# Reshaping a nanobody against a putative periplasmic lipoprotein

The starting design was a 118-residue nanobody modelled against the strands and neighbouring loops of a putative periplasmic lipoprotein.

Target: MRFLMALLPVILLIGCSSKPTIALNNQQRVVMESPVLTAGIIPGSPSVSDSGGQKKATTTLDNNQPHPVTLHYRFYWYDKQGLDLFPVAEARTITVPANSSVDVSSMNGNLDAYSVRIYLYL

Starting nanobody: QVQLVESGGGLVQAGGSLRLSCAASGFTFSLYRMAWFRRAPGKEREFVAAINWFDDNTFYTDSVKGRFTISRDHAKNTVSLQMNSLRPEDTAVYYCATISWRDGYEYWGQGTRVTVSA

The nanobody's CDR3 loop made backbone hydrogen bonds to target Arg74 and Tyr76 and laid Trp101 across the strands. Binder Arg33, Phe47 and Phe59 met the target loop running from Gly82 to Asp84. Numbering is sequential along each chain, not by an antibody scheme.

All structures were computed, and every effect came from comparing predicted interfaces, not from measurement. Each variant added binder mutations to the incumbent, the best design so far, and was judged against it.

## Variant 1

The first mutations were p.Asp55Gly and p.Gly104Ala. Asp55 had grazed target Asn25 and Asn26, and Gly104 target Arg74, Tyr76 and Val88. In the prediction, the pair appeared highly detrimental to binding and was dropped. No reliable pose emerged. Such light contacts hardly explained this, although CDR3 may need glycine's flexibility.

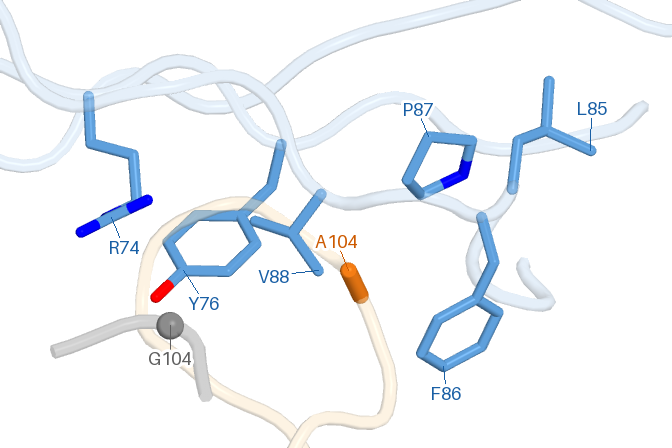
Mutation p.Gly104Ala is overlaid on the earlier pose near target Arg74, Tyr76 and Val88, with the old residue gray, the new orange and the target's blue. Each close-up shows one of several predicted models, with close polar atoms joined by dashes; the discussion ignores those that don't recur across predictions.

## Variant 2

This variant combined p.Thr28Arg, p.Asn52Val and p.Ser100Ile. Thr28 had no stable partner, Asn52 brushed target Asn26, and Ser100 made a backbone hydrogen bond to target Tyr76. Predicted affinity turned out much lower. The nanobody could not be placed with confidence, perhaps because two polar interface positions had become hydrophobic.

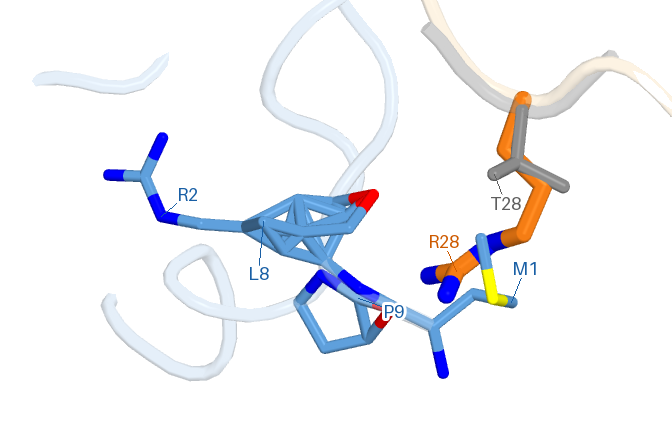
Mutation p.Thr28Arg is overlaid on the earlier pose, with target Met1, Arg2, Leu8 and Pro9.

## Variant 3

Next came p.Trp101Leu and p.Arg102Phe. Trp101 had rested against target Val31, Tyr76, Arg117 and Tyr119, while Arg102 formed a salt bridge with target Glu33. The changes were predicted to leave the nanobody far less able to bind. Its position became uncertain, plausibly because a broad ring and a charge pair disappeared together.

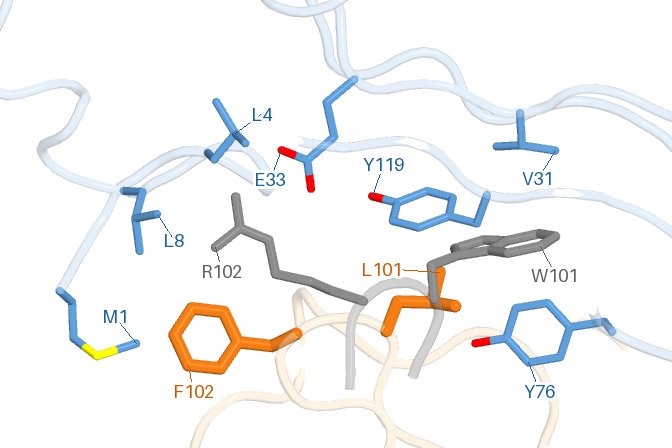
Mutations p.Trp101Leu and p.Arg102Phe are overlaid near target Val31, Glu33, Tyr76 and Tyr119.

## Variant 4

Here p.Thr28Tyr accompanied p.Ile99Tyr and p.Trp101Val. Thr28 had lacked a lasting contact, Ile99 leaned on target Phe86, and Trp101 covered the strands. The computed call on binding was strongly unfavorable. No convincing complex formed; valine probably could not span tryptophan's patch, though either tyrosine might also have contributed.

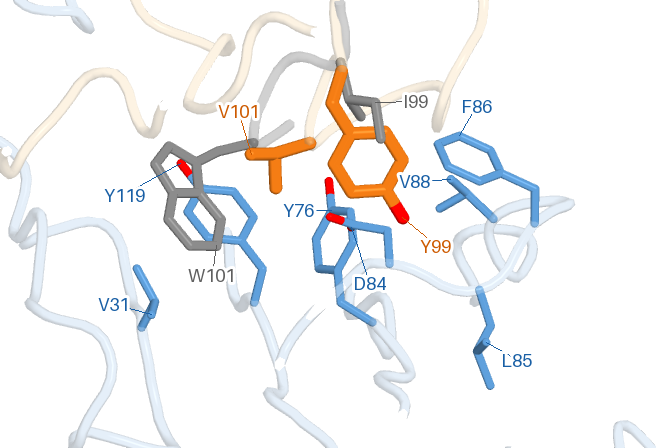
Mutations p.Trp101Val and p.Ile99Tyr are overlaid near target Val31, Tyr76, Phe86 and Tyr119.

## Variant 5

The mutations were p.Asn57Val, p.Phe59Asp and p.Gly104Ser. Phe59 had lain against target Gly82 and Leu83, while the other two only skimmed the surface. The set read as a large loss for predicted binding. The pose was unresolved, and aspartate seemed a poor substitute for a ring beside leucine.

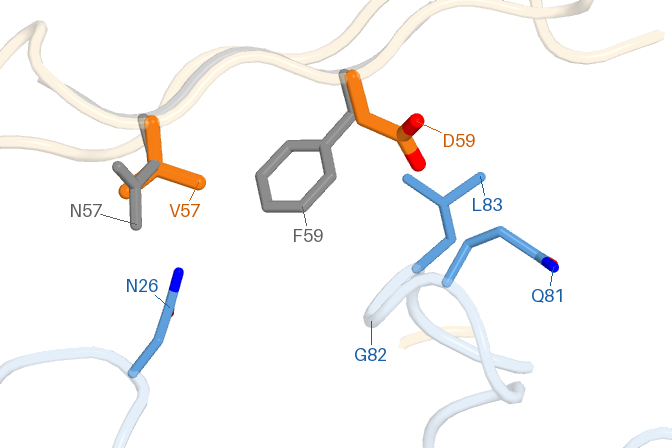
Mutations p.Phe59Asp and p.Asn57Val are overlaid near target Asn26, Gly82 and Leu83.

## Variant 6

Two acids entered through p.Asn52Asp and p.Ser100Asp. Asn52 had brushed target Asn26, and Ser100 had a backbone hydrogen bond to target Tyr76. The short version of the prediction: likely better binding, making this the incumbent.

Asp52 formed a salt bridge with target Arg117 and Asp100 kept the backbone bond, although binder Tyr32 lost its packing against target Tyr78. The new charge pair was the likeliest benefit, but neither mutation was tested alone.

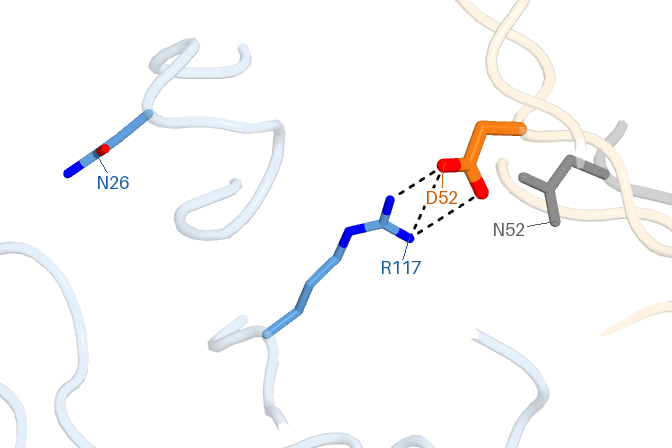
Mutation p.Asn52Asp is shown with target Asn26 and Arg117.

## Variant 7

This variant paired p.Asp56Gly with p.Ile99Leu. In the incumbent, Asp56 had no regular partner, while Ile99 touched target Tyr76, Asp84 and Phe86. The pair appeared very detrimental to modelled binding. The nanobody shifted, Gly56 remained unengaged, and Leu99 kept only Tyr76, suggesting that its different branching gave the target loop less support.

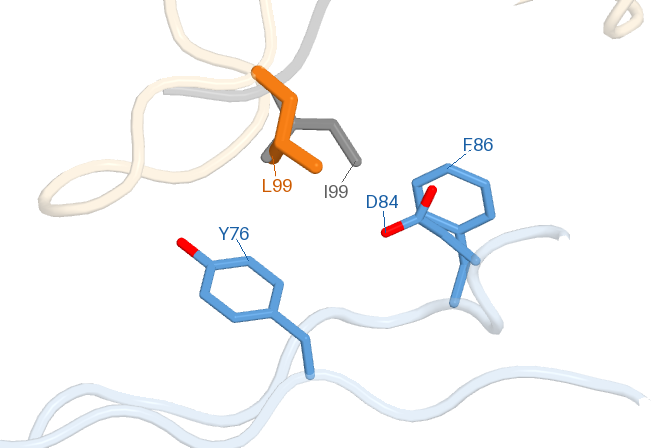
Mutation p.Ile99Leu is shown with target Tyr76, Asp84 and Phe86.

## Variant 8

Mutations p.Arg33Glu and p.Phe59Gln both faced that loop. Arg33 had a salt bridge to target Asp84 and a hydrogen bond to the target Gly82 backbone; Phe59 covered target Gly82 and Leu83. Computed affinity came out far lower. No dependable pose remained, possibly because glutamate removed arginine's bonds and repelled Asp84.

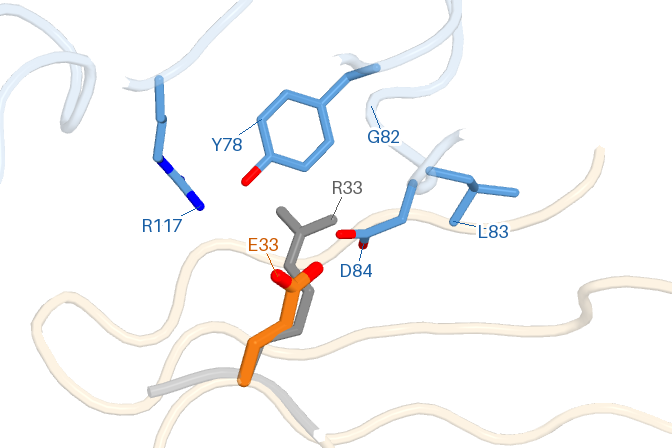
Mutation p.Arg33Glu is overlaid near target Tyr78, Gly82, Asp84 and Arg117.

## Variant 9

Next were p.Tyr32Pro and p.Glu106Asp. Tyr32 by now only grazed target Tyr119, and Glu106 rested on target Phe86. This variant was expected to be better able to bind, and it became the incumbent. Neither new residue held a steady contact, so contacts did not explain the gain. Proline may have stiffened CDR1 in a useful shape.

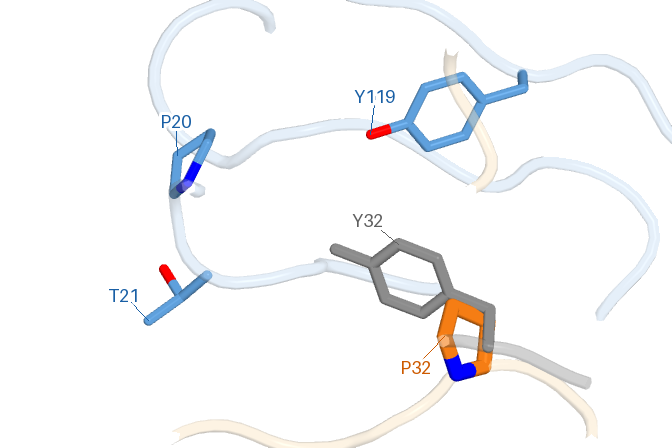
Mutation p.Tyr32Pro is shown with target Pro20, Thr21 and Tyr119.

## Variant 10

CDR3 received p.Trp101Leu, p.Gly104Pro and p.Tyr105Lys. Trp101 had covered its usual patch, Gly104 made a backbone hydrogen bond to target Tyr76, and Tyr105 hydrogen-bonded to target Asp84 and touched target Phe86. The predicted verdict on binding was strongly unfavorable.

In a shifted pose, Leu101 retained target Tyr76 and Tyr119 but lost Val31 and Arg117. Pro104 met target Arg74 and Val88, and Lys105 found no partner. Removing two aromatic side chains probably cost more than the new packing repaid.

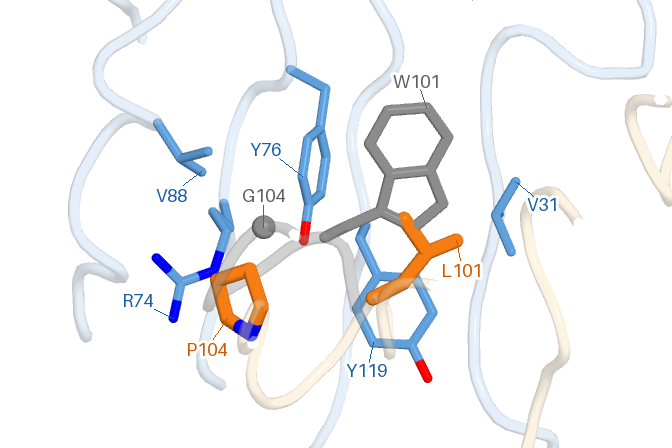
Mutations p.Trp101Leu and p.Gly104Pro are shown near target Val31, Arg74, Tyr76 and Tyr119, with the old binder laid onto the new pose.

## Variant 11

Mutations p.Asp56Gly and p.Ile99Leu returned, joined by p.Asp106Ala. Of the old residues, only Ile99 had a steady contact, with target Tyr76. The trio amounted to a gain for predicted binding and became the incumbent.

Leu99 still touched Tyr76 and the other two stayed free, leaving no obvious explanation. The contrast with variant 7 suggested that context mattered: the same pair now sat in a binder carrying Pro32 and Ala106.

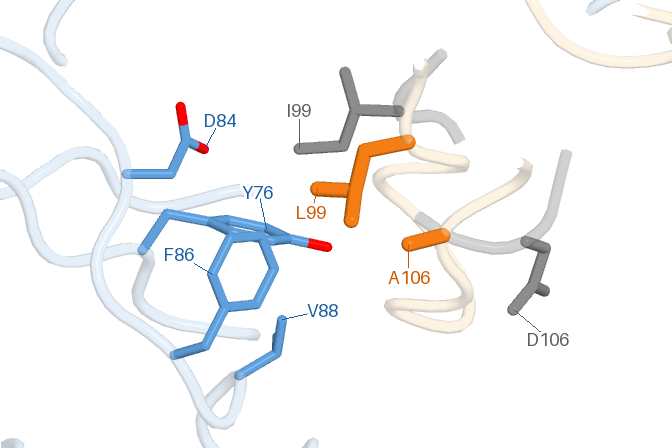
Mutations p.Ile99Leu and p.Asp106Ala are shown with target Tyr76, Asp84, Phe86 and Val88.

## Variant 12

This variant carried p.Leu99Arg and p.Trp101Phe. Both old residues had touched target Tyr76, with Trp101 also reaching target Val31, Arg117 and Tyr119. The prediction, in short: likely much worse binding.

Phe101 kept the same partners. Arg99 added a hydrogen bond to target Tyr78 and a salt bridge to target Asp84, but approached the positive target Arg117. Repulsion, or the smaller ring at 101, may have outweighed the added bonds.

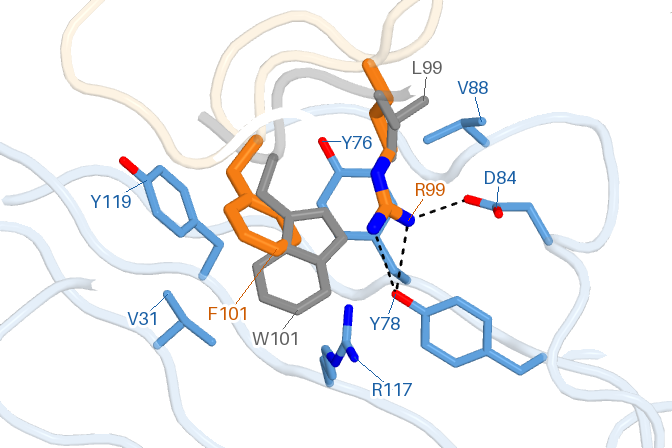
Mutations p.Trp101Phe and p.Leu99Arg are shown with target Tyr76, Tyr78, Asp84 and Arg117.

## Variant 13

Here p.Thr28Pro joined p.Phe59Ile. Thr28 had skimmed target Ser18 and Lys19, and Phe59 covered target Gly82 and Leu83. The changes appeared severely detrimental to computed binding. Pro28 had no stable contact, Ile59 reached only Gly82, and binder Phe47 lost target Asp84. Hydrophobicity alone seemed insufficient at 59, though the proline could have shared the blame.

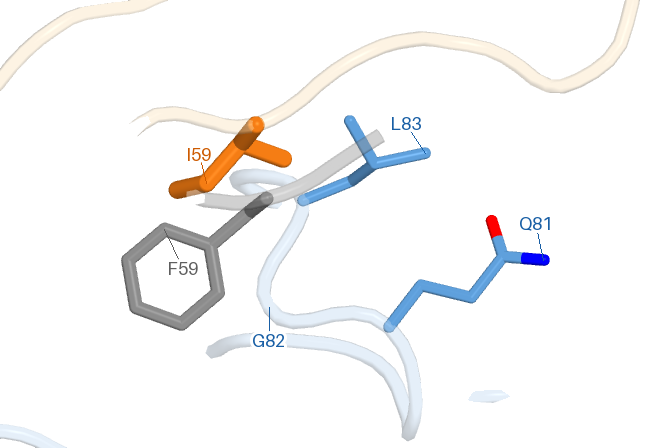
Mutation p.Phe59Ile is shown with target Gln81, Gly82 and Leu83.

## Variant 14

The mutations were p.Arg33Gln and p.Gly104Glu. Arg33 had engaged target Tyr78, Gly82 and Asp84, while Gly104 lightly met target Arg74, Tyr76 and Val88. Modelled affinity turned out far lower, with no trustworthy pose. Glutamine can donate hydrogen bonds but cannot form arginine's salt bridge, which may have mattered.

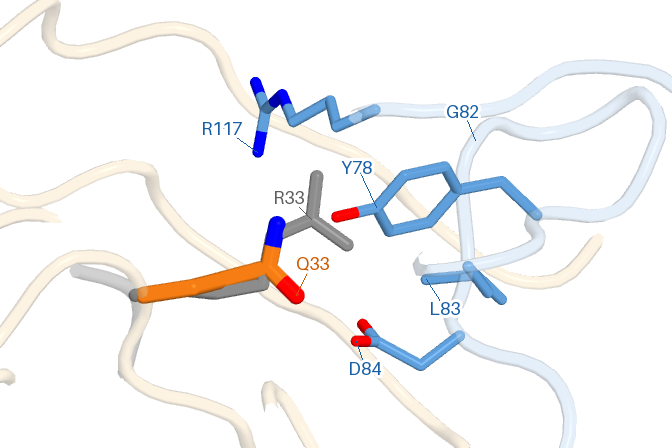
Mutation p.Arg33Gln is overlaid near target Tyr78, Gly82 and Asp84.

## Variant 15

Two arginines changed through p.Arg33Trp and p.Arg102Leu. They had formed salt bridges with target Asp84 and Glu33, respectively. The resulting nanobody was predicted to be much less able to bind. It found no well-defined placement, presumably because hydrophobic side chains could not complement those acids.

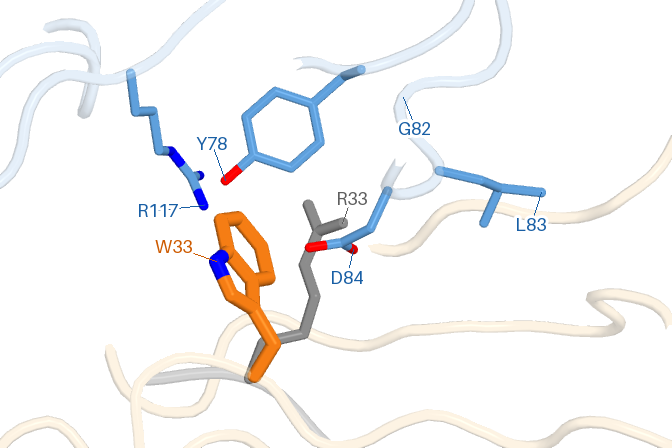
Mutation p.Arg33Trp is overlaid near target Tyr78, Asp84 and Arg117.

## Variant 16

This variant combined p.Phe54Leu and p.Asp100Val. Phe54 had leaned on target Leu24, while Asp100 now scarcely reached target Tyr76. The computed call on binding was unfavorable, though less severe than the other losses. Leu54 lost its hold on Leu24, while binder Val100 and Gly104 gained backbone hydrogen bonds to Tyr76. Those apparently did not offset the missing ring or charge.

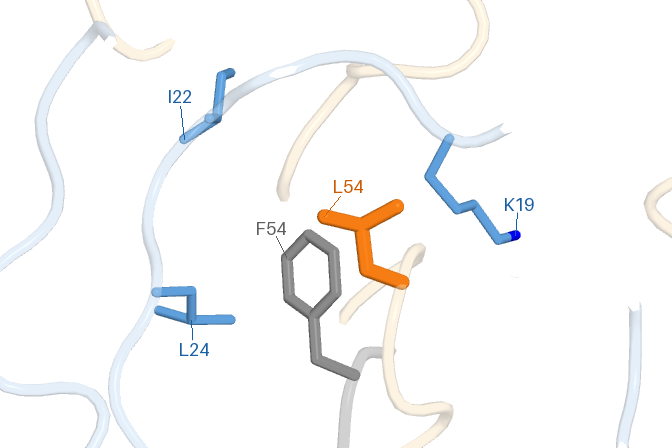
Mutation p.Phe54Leu is shown with target Lys19, Ile22 and Leu24.

## Variant 17

Next came p.Phe59Tyr and p.Gly104Ile. Phe59 had sat against target Gly82 and Leu83, and Gly104 grazed target Arg74, Tyr76 and Val88. Together they represented a heavy loss for predicted binding. No pose was credible. The result fitted a need for glycine at 104, although tyrosine's added hydroxyl could not be cleared.

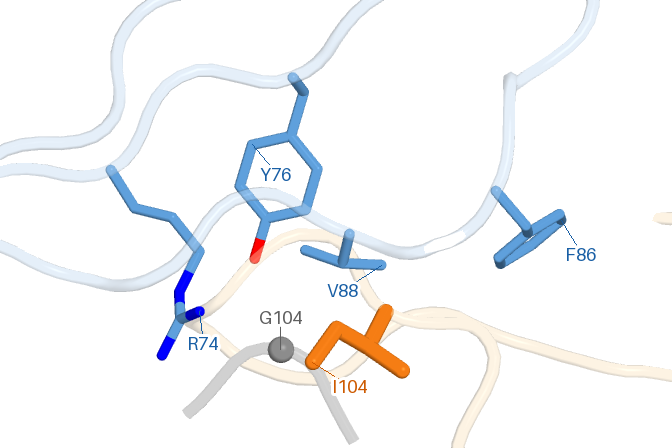
Mutation p.Gly104Ile is overlaid near target Arg74, Tyr76, Phe86 and Val88.

## Variant 18

Here p.Phe29Glu accompanied p.Arg33His. Phe29 had brushed target Lys19, and Arg33 bonded to target Gly82 and Asp84. The prediction in brief: likely far worse binding. The complex was again uncertain. Histidine, shorter and mostly neutral, probably could not replace arginine, and glutamate may have disturbed CDR1.

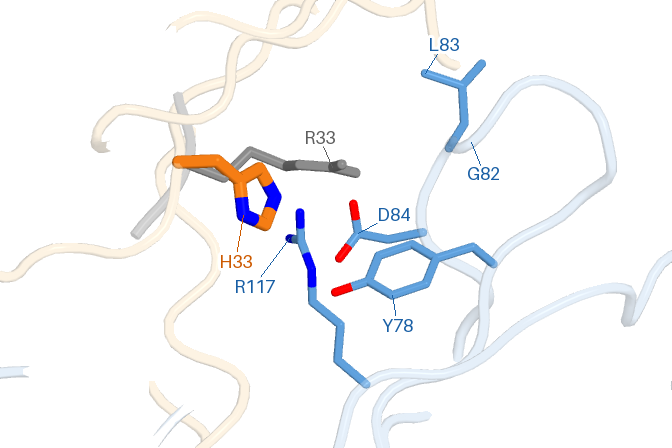
Mutation p.Arg33His is overlaid near target Tyr78, Gly82 and Asp84.

## The resulting design and what the target wants

The best design was variant 11: QVQLVESGGGLVQAGGSLRLSCAASGFTFSLPRMAWFRRAPGKEREFVAAIDWFDGNTFYTDSVKGRFTISRDHAKNTVSLQMNSLRPEDTAVYYCATLDWRDGYAYWGQGTRVTVSA

Relative to the start, it carried p.Tyr32Pro, p.Asn52Asp, p.Asp56Gly, p.Ile99Leu, p.Ser100Asp and p.Glu106Ala. Its predicted binding was far better, and its interface was modelled with confidence.

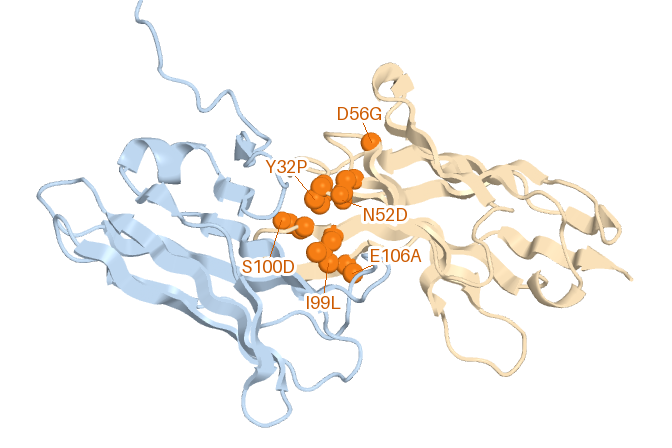
The whole final complex is shown with the target pale blue, the binder pale orange and the side chains that differ from the start as orange spheres.

Because mutations always came in groups, preferences at single positions remain inferences. The predictions favor aromatic side chains at three binder sites: tryptophan at 101 over target Val31, Tyr76, Arg117 and Tyr119, phenylalanine at 59 against target Gly82 and Leu83, and phenylalanine at 54 beside target Leu24.

They also favor matched charges, with binder Arg33 facing target Asp84, binder Arg102 facing target Glu33, and binder Asp52 facing target Arg117. CDR3 fares best with its backbone bonded to target Arg74, Tyr76 and Tyr121, a glycine at 104, and an aliphatic residue at 99, where the choice between isoleucine and leucine seems to depend on the rest of the binder.

The predictions argue against shrinking the aromatic anchors, replacing either arginine, adding a side chain at 104, or placing another positive charge near target Arg117, even when it brings new bonds.